Minibinder mutations against a Bacteroidales response regulator

The binder covers a largely helical surface on a response regulator from Bacteroidales, where a nonpolar patch lies beside several glutamates. All structures here are models, and every effect on binding is predicted from them rather than measured.

Target sequence: MSSSGYILIVDDSVTNQVLLESILEEEGYKTITVSNIKEAWLRIEKERPRLILLDLLMPNTTGVEFLQEFMASSFAKHIPVFVVSAANTSYYKEKCKALGVNEFFPKPVDIKYLISRVKQVLSNQ

Starting binder, 74 residues: NEEEEEEEDMRLLYKIKRIIMEGIREGDAGFKAAIEEIAKIIKQISHAAEAEELLKVLIELFERRRRRRRAAAQ

A model of the two together, with the target as the first chain:
Amino acid sequence: MSSSGYILIVDDSVTNQVLLESILEEEGYKTITVSNIKEAWLRIEKERPRLILLDLLMPNTTGVEFLQEFMASSFAKHIPVFVVSAANTSYYKEKCKALGVNEFFPKPVDIKYLISRVKQVLSNQ
Amino acid sequence: NEEEEEEEDMRLLYKIKRIIMEGIREGDAGFKAAIEEIAKIIKQISHAAEAEELLKVLIELFERRRRRRRAAAQ
Repeated sequence: MSSSGYILIVDDSVTNQVLLESILEEEGYKTITVSNIKEAWLRIEKERPRLILLDLLMPNTTGVEFLQEFMASSFAKHIPVFVVSAANTSYYKEKCKALGVNEFFPKPVDIKYLISRVKQVLSNQ
Repeated sequence: NEEEEEEEDMRLLYKIKRIIMEGIREGDAGFKAAIEEIAKIIKQISHAAEAEELLKVLIELFERRRRRRRAAAQ
């Protein structure tokens, strides 16, 4: 019934925040954007998101560090994580897979594919 | 400074989004006017290549919305 949940976007690029927000809002999803890991944790602990979209490349703390902490937390059992990143090397892809990331989207984002995967993952909730 | 630059870029990016998603009138003249206004705004943005990528995404989202409206009207 409820579509009141939100998708959390963790990315320090204002352009990419607007980009992902726009894609998801057009499909009817609520989004909240945060530009760093500290704010991401504050939002997750305040109200659990339905899905996290995460950029791995942030200047002060890598998204990999967040991902390691998140996947070790009790939240990981209930919240899927999509990685959306320009860090499109085998190292990062393998690291994300080993940590249990649900999907890896290289930048520039394939809009149709992102939307279809978001719909599929959220329909299983 | 960089913080002020980012705040201005965010403002300009949302202006572009509003023009595309909320402001385009049907017809070639309305579309051309919107594109010309957006081109001027992009020149003011510090990270123009990223702004151009956002523009491509917004245009695709606009076209997807148009297709849905046409389908719903039939």

The binder initially meets the target with helices 1 and 3. Its M10, L13, L54, V57 and L61 cover a strip that includes target V14, V18, L19, I23 and I111, while its K17, R64, R65 and R68 form salt bridges with target glutamates. Each mutant is made from, and compared with, the parent sequence, meaning the best design up to that point.

For L13F/K17R/L54F, the predicted binding verdict is strongly unfavorable. In the parent, binder L13 lies against target V14 and T15, binder L54 against target T15, V18 and L19, and binder K17 pairs with target E21 and E25. The mutant cannot be placed reliably, so its contacts are unknown. The aromatic rings may crowd the leucine sites.

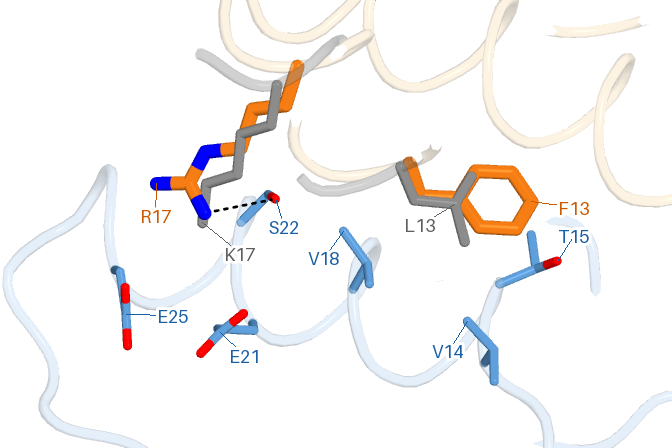
Binder K17R and L13F near target V14, T15, V18, E21 and E25, with old side chains gray, new ones orange and target residues blue. Only one of the repeated predictions is pictured each time, with dashes for its possible hydrogen bonds; the text counts only contacts that most of the models share.

The L54A/E60L/R65K variant is predicted to be a much weaker binder than the parent sequence, and it has no dependable bound model. Alanine removes most of the side chain that covers target T15, V18 and L19, plausibly leaving a gap. The other mutations alter a contact with target I111 and a salt bridge to target E26, so the cause is uncertain.

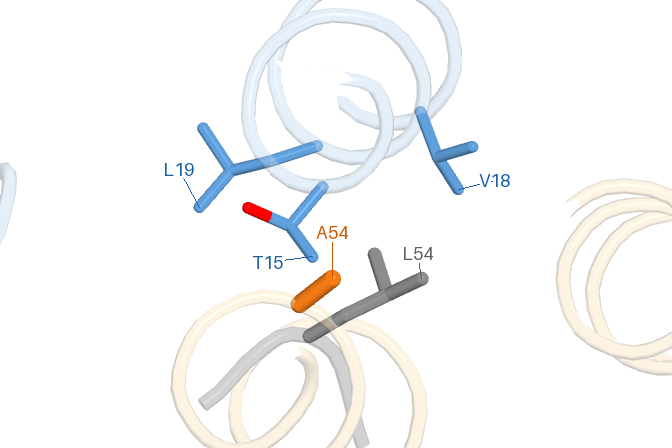
Binder L54A beside target T15, V18 and L19.

The E53Q mutation leaves predicted affinity about the same. On binder helix 3, glutamine rests against target P108 as glutamate does. The two are similar in shape, and the charge seems to matter little in this background. The parent sequence stays.

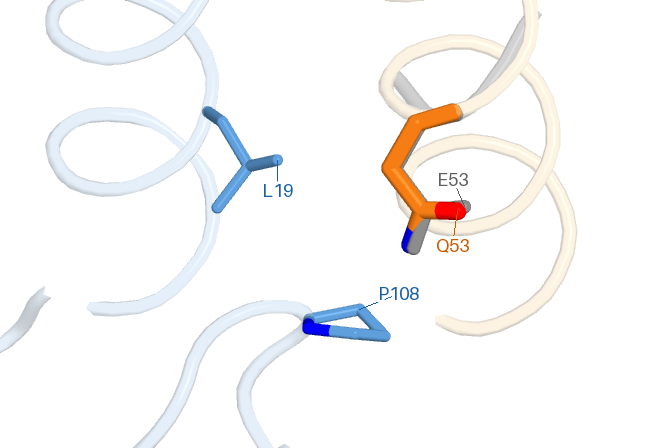
Binder E53Q with target L19 and P108.

Looking at I20R, the computed binding verdict is favorable. The isoleucine on binder helix 1 has no consistent partner, whereas arginine reaches target E26 and forms a salt bridge, a likely source of the gain. Elsewhere, binder K17 gains contact with target V18 and loses its hydrogen bond to target S22. Binder E50 hydrogen-bonds to target N16, and binder Y14 lets go of target V18 and its hydrogen bond to target E21. I20R joins the parent sequence.

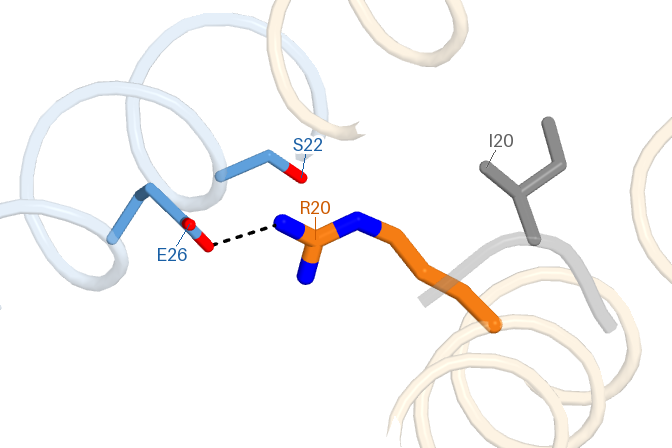
Binder I20R with target S22 and E26.

The E6R variant is expected to bind more weakly than the parent sequence. Both glutamate and arginine at this helix 1 position only graze target V14. Binder R20 adds contact with target S22 and a salt bridge to target E25, so the contacts do not explain the decline.

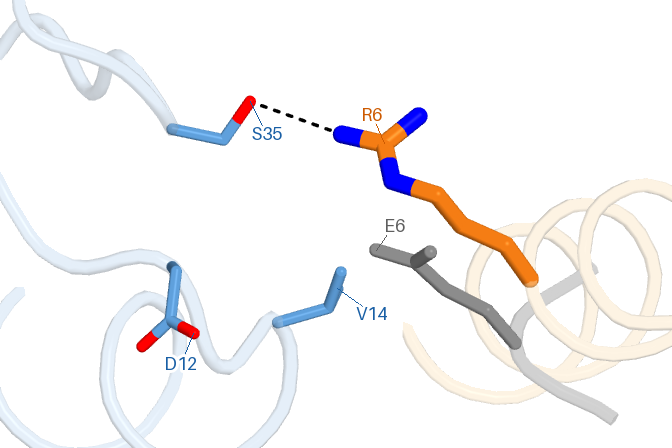
Binder E6R near target D12, V14 and S35.

The R20H/A51N/L54V mutations severely compromise predicted affinity, and no trustworthy complex emerges. Histidine is shorter than arginine and mostly neutral, making it a poor partner for target E26. Asparagine adds polar bulk where binder A51 skims target T15, and valine has less reach than leucine toward target V18 and L19. Any of these could contribute.

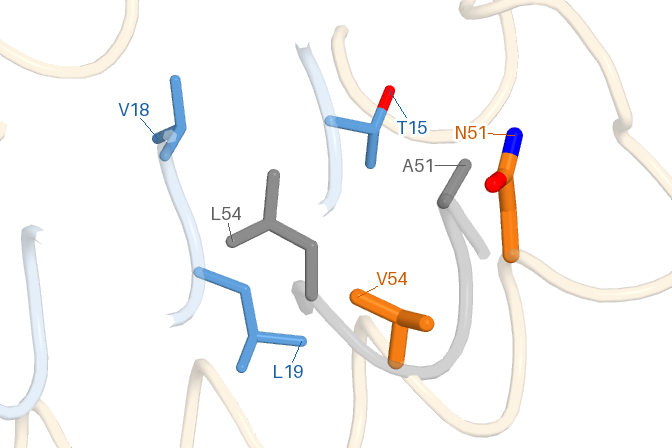
Binder L54V and A51N, overlaid on the parent's pose, with target T15, V18 and L19.

With E53Q/V57A/R64M, the modeled binding verdict is strongly unfavorable. Binder position 53 loses target L19 and keeps only a faint contact with target P108. Binder V57 sits among target L19, I23 and I111, but alanine merely brushes L19 and I111. Binder M64 trades the salt bridge to target E27 for contact with target K112, and binder R67 comes near that same positive residue. Thinner nonpolar coverage and poorer charge pairing may both count.

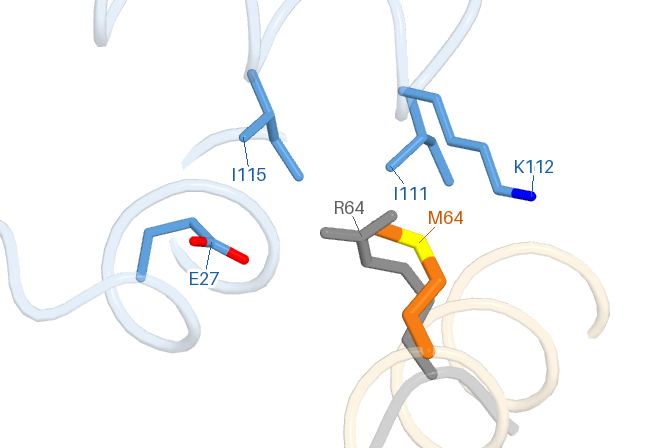
Binder R64M among target E27, I111, K112 and I115.

The E53Q variant, now made in the parent carrying R20, is predicted to be a much weaker binder. Glutamate here touches target L19 and P108, while glutamine keeps only P108. Binder K17 also loses target V18, and binder E50 loses target N16. These shifts are modest for so large a drop, but a mutation that was neutral earlier evidently depends on its background.

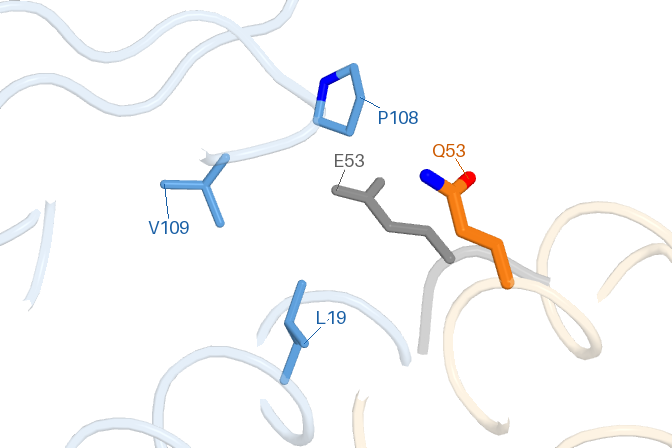
Binder E53Q beside target L19, P108 and V109.

The E6R/F31E/E53Q mutations boost predicted affinity. Binder R6 goes from the glutamate's glancing contact with target V14 to hydrogen bonds with target S35 and the backbone of target D12, a role suited to arginine's long, donor-rich side chain. Binder Q53 again keeps target P108 and loses L19, and position 31, on binder helix 2, has no regular target contact before or after. Binder R68 gains a salt bridge to target E26 and moves clear of target K119. E6R and E53Q each lower predicted binding alone in this parent, and F31E is not tested alone, so the gain belongs to the combination. All three are carried forward.

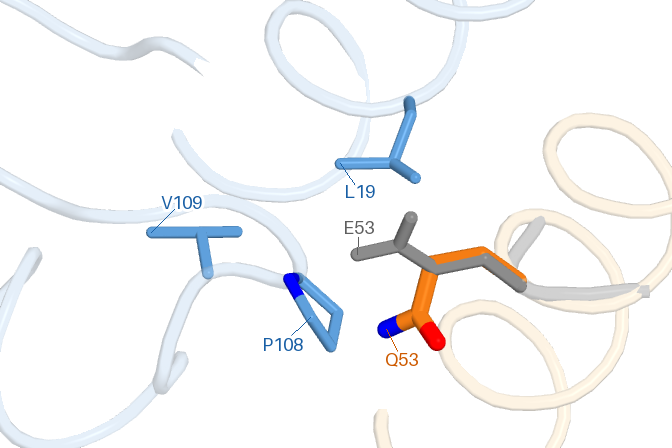
Binder E53Q shown with target L19, P108 and V109.

Looking at L13M/A51H/L54Y, the predicted binding verdict is strongly unfavorable. Binder M13 retains the leucine's contacts with target V14, T15 and V18. Binder H51 turns a light touch on target T15 into a hydrogen bond, while binder Y54 keeps target V18 and L19 but loses T15. The larger side chains may fit this spot poorly despite the new bond, though the contacts say little about why the loss is so large.

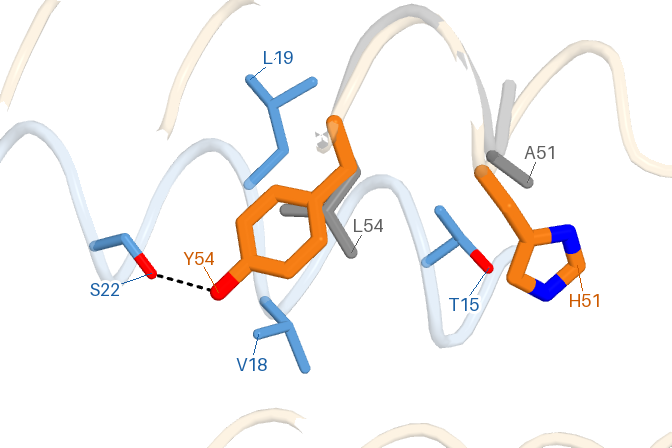
Binder L54Y and A51H with target T15, V18, L19 and S22.

The V57A variant is computed to be a weaker binder than the parent sequence. Valine on binder helix 3 contacts target L19, I23 and I111, whereas alanine reaches only L19. With no other mutation present, the loss can be assigned to this position, where valine's branched side chain probably fills a nonpolar hollow.

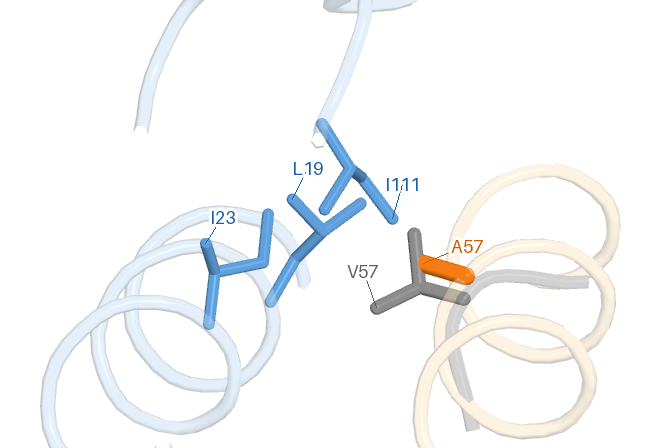
Binder V57A among target L19, I23 and I111.

The L13I/E50Q/L54V mutations sharply reduce expected affinity, leaving the bound arrangement unresolved. In the parent, the two binder leucines together cover target V14, T15, V18 and L19, and binder E50 hydrogen-bonds to target S13. Isoleucine and valine are still nonpolar, but they branch nearer the backbone and suit helices less well. Glutamine may also weaken the hydrogen bond.

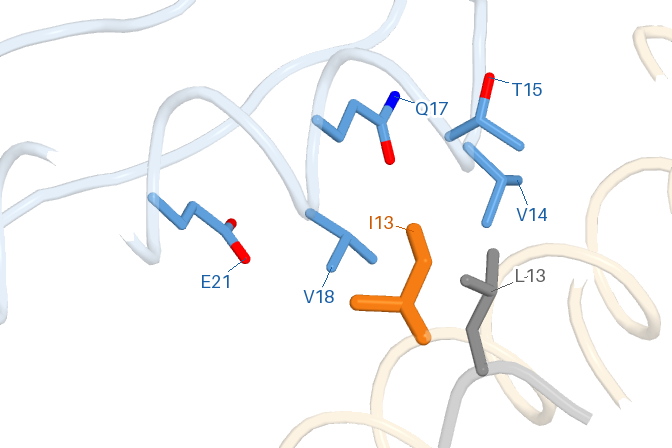
Binder L13I near target V14, T15, Q17, V18 and E21.

For A33K/I45L/R64M, the modeled binding verdict is favorable. Position 33 on binder helix 2 has no lasting target contact with either residue, and binder loop position 45 just skims target T15 in both forms. Binder M64 gives up the salt bridge to target E27 and lightly touches target E27, I111 and I115, while binder R67 approaches the like charge of target K112. Methionine may suit the neighboring isoleucines, but these contacts do not clearly explain the gain. All three mutations enter the parent sequence.

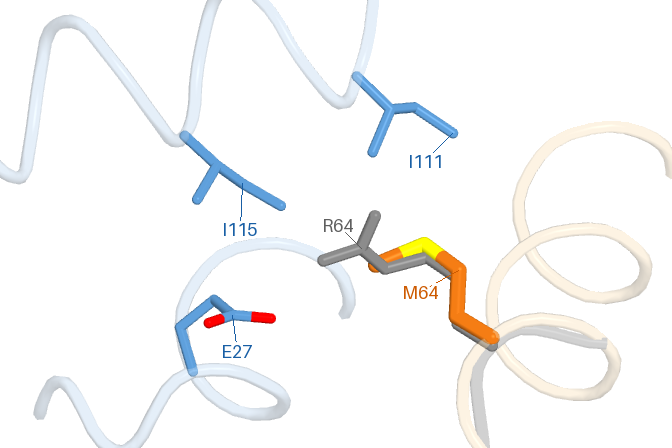
Binder R64M with target E27, I111 and I115.

The D9Y/E60W/R65K variant is predicted to bind far more weakly than the parent sequence, and its position on the target is uncertain. Large rings replace binder D9, at the fringe of target V14, and binder E60, against target I111, where there may be little room. Lysine keeps the charge of binder R65 but lacks its broad guanidinium group for pairing with target E26.

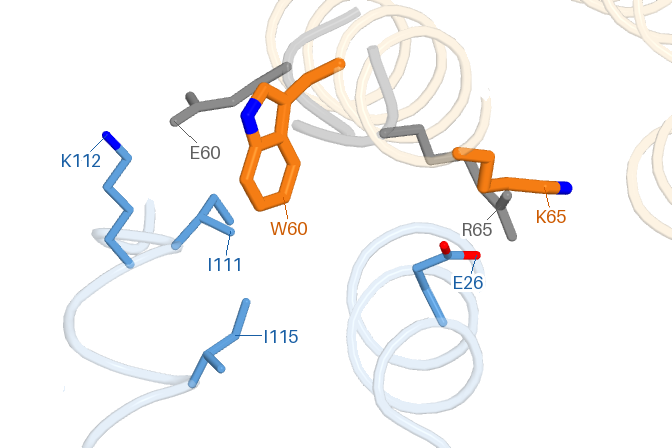
Binder E60W and R65K near target E26, I111, K112 and I115.

The K17T/R20Q/V57W mutations greatly compromise computed affinity and yield no credible bound model. Threonine and glutamine remove the positive charges that pair with target E21 and E26. Tryptophan is also probably too large for the space valine occupies among target L19, I23 and I111.

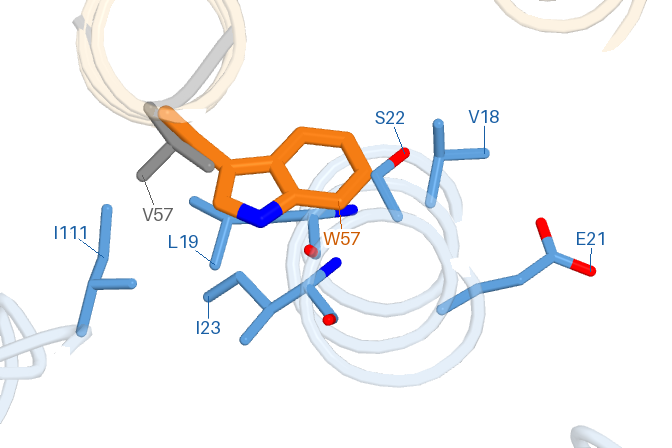
Binder V57W, superimposed on the parent's pose, with target L19, I23 and I111.

Looking at L13E/L54K/V57R, the predicted binding verdict is strongly unfavorable, again without a reliable placement. Charged side chains replace the binder residues covering target V14, V18, L19, I23 and I111. Burying them there would likely strip away their water without supplying opposite charges in return.

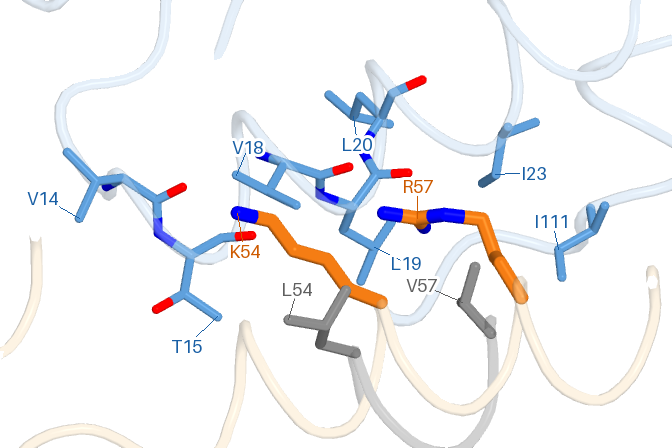
Binder L54K and V57R, overlaid on the parent's pose, with target V18, L19, I23 and I111.

The best design overall carries E6R/I20R/F31E/A33K/I45L/E53Q/R64M. Its interface is modeled with confidence, and it is predicted to bind far better than the starting binder.

Final sequence: NEEEEREEDMRLLYKIKRIRMEGIREGDAGEKKAIEEIAKIIKQLSHAAEAEQLLKVLIELFEMRRRRRRAAAQ

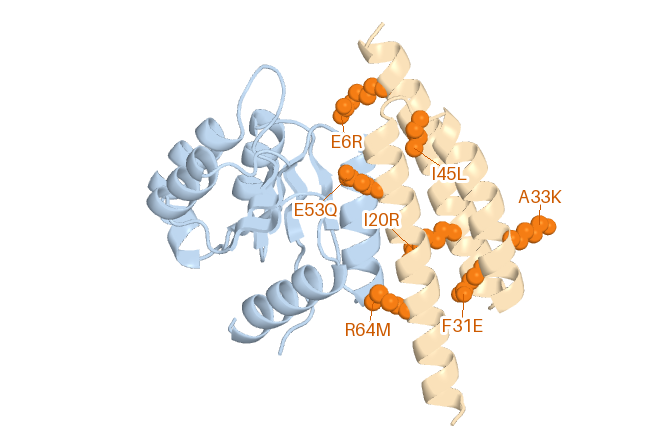
The final complex, with the target pale blue, the binder pale orange and side chains that differ from the start as orange spheres.

For this target, the predictions favor medium-sized nonpolar side chains over the strip from target V14 to I23 and the adjoining I111, supplied by binder M10, L13, L54, V57 and L61. The evidence is most direct for valine at binder position 57. Every mutant replacing binder L54, with or without L13, fares much worse, although each carries other mutations. Shrinking, enlarging or charging this core is best avoided.

Along the acidic edge, the predictions favor long, positive side chains: binder K17 for target E21, binder R20 and R65 for target E26, and binder R68 for target E27. Only R20 is supported by a single mutation, and the salt bridge from binder position 64 appears dispensable. At the other end, binder R6 and E50 supply hydrogen bonds to target D12, S35 and S13. R6 and Q53 are favored only when introduced together with E31, so they should not be assumed to help separately in another binder.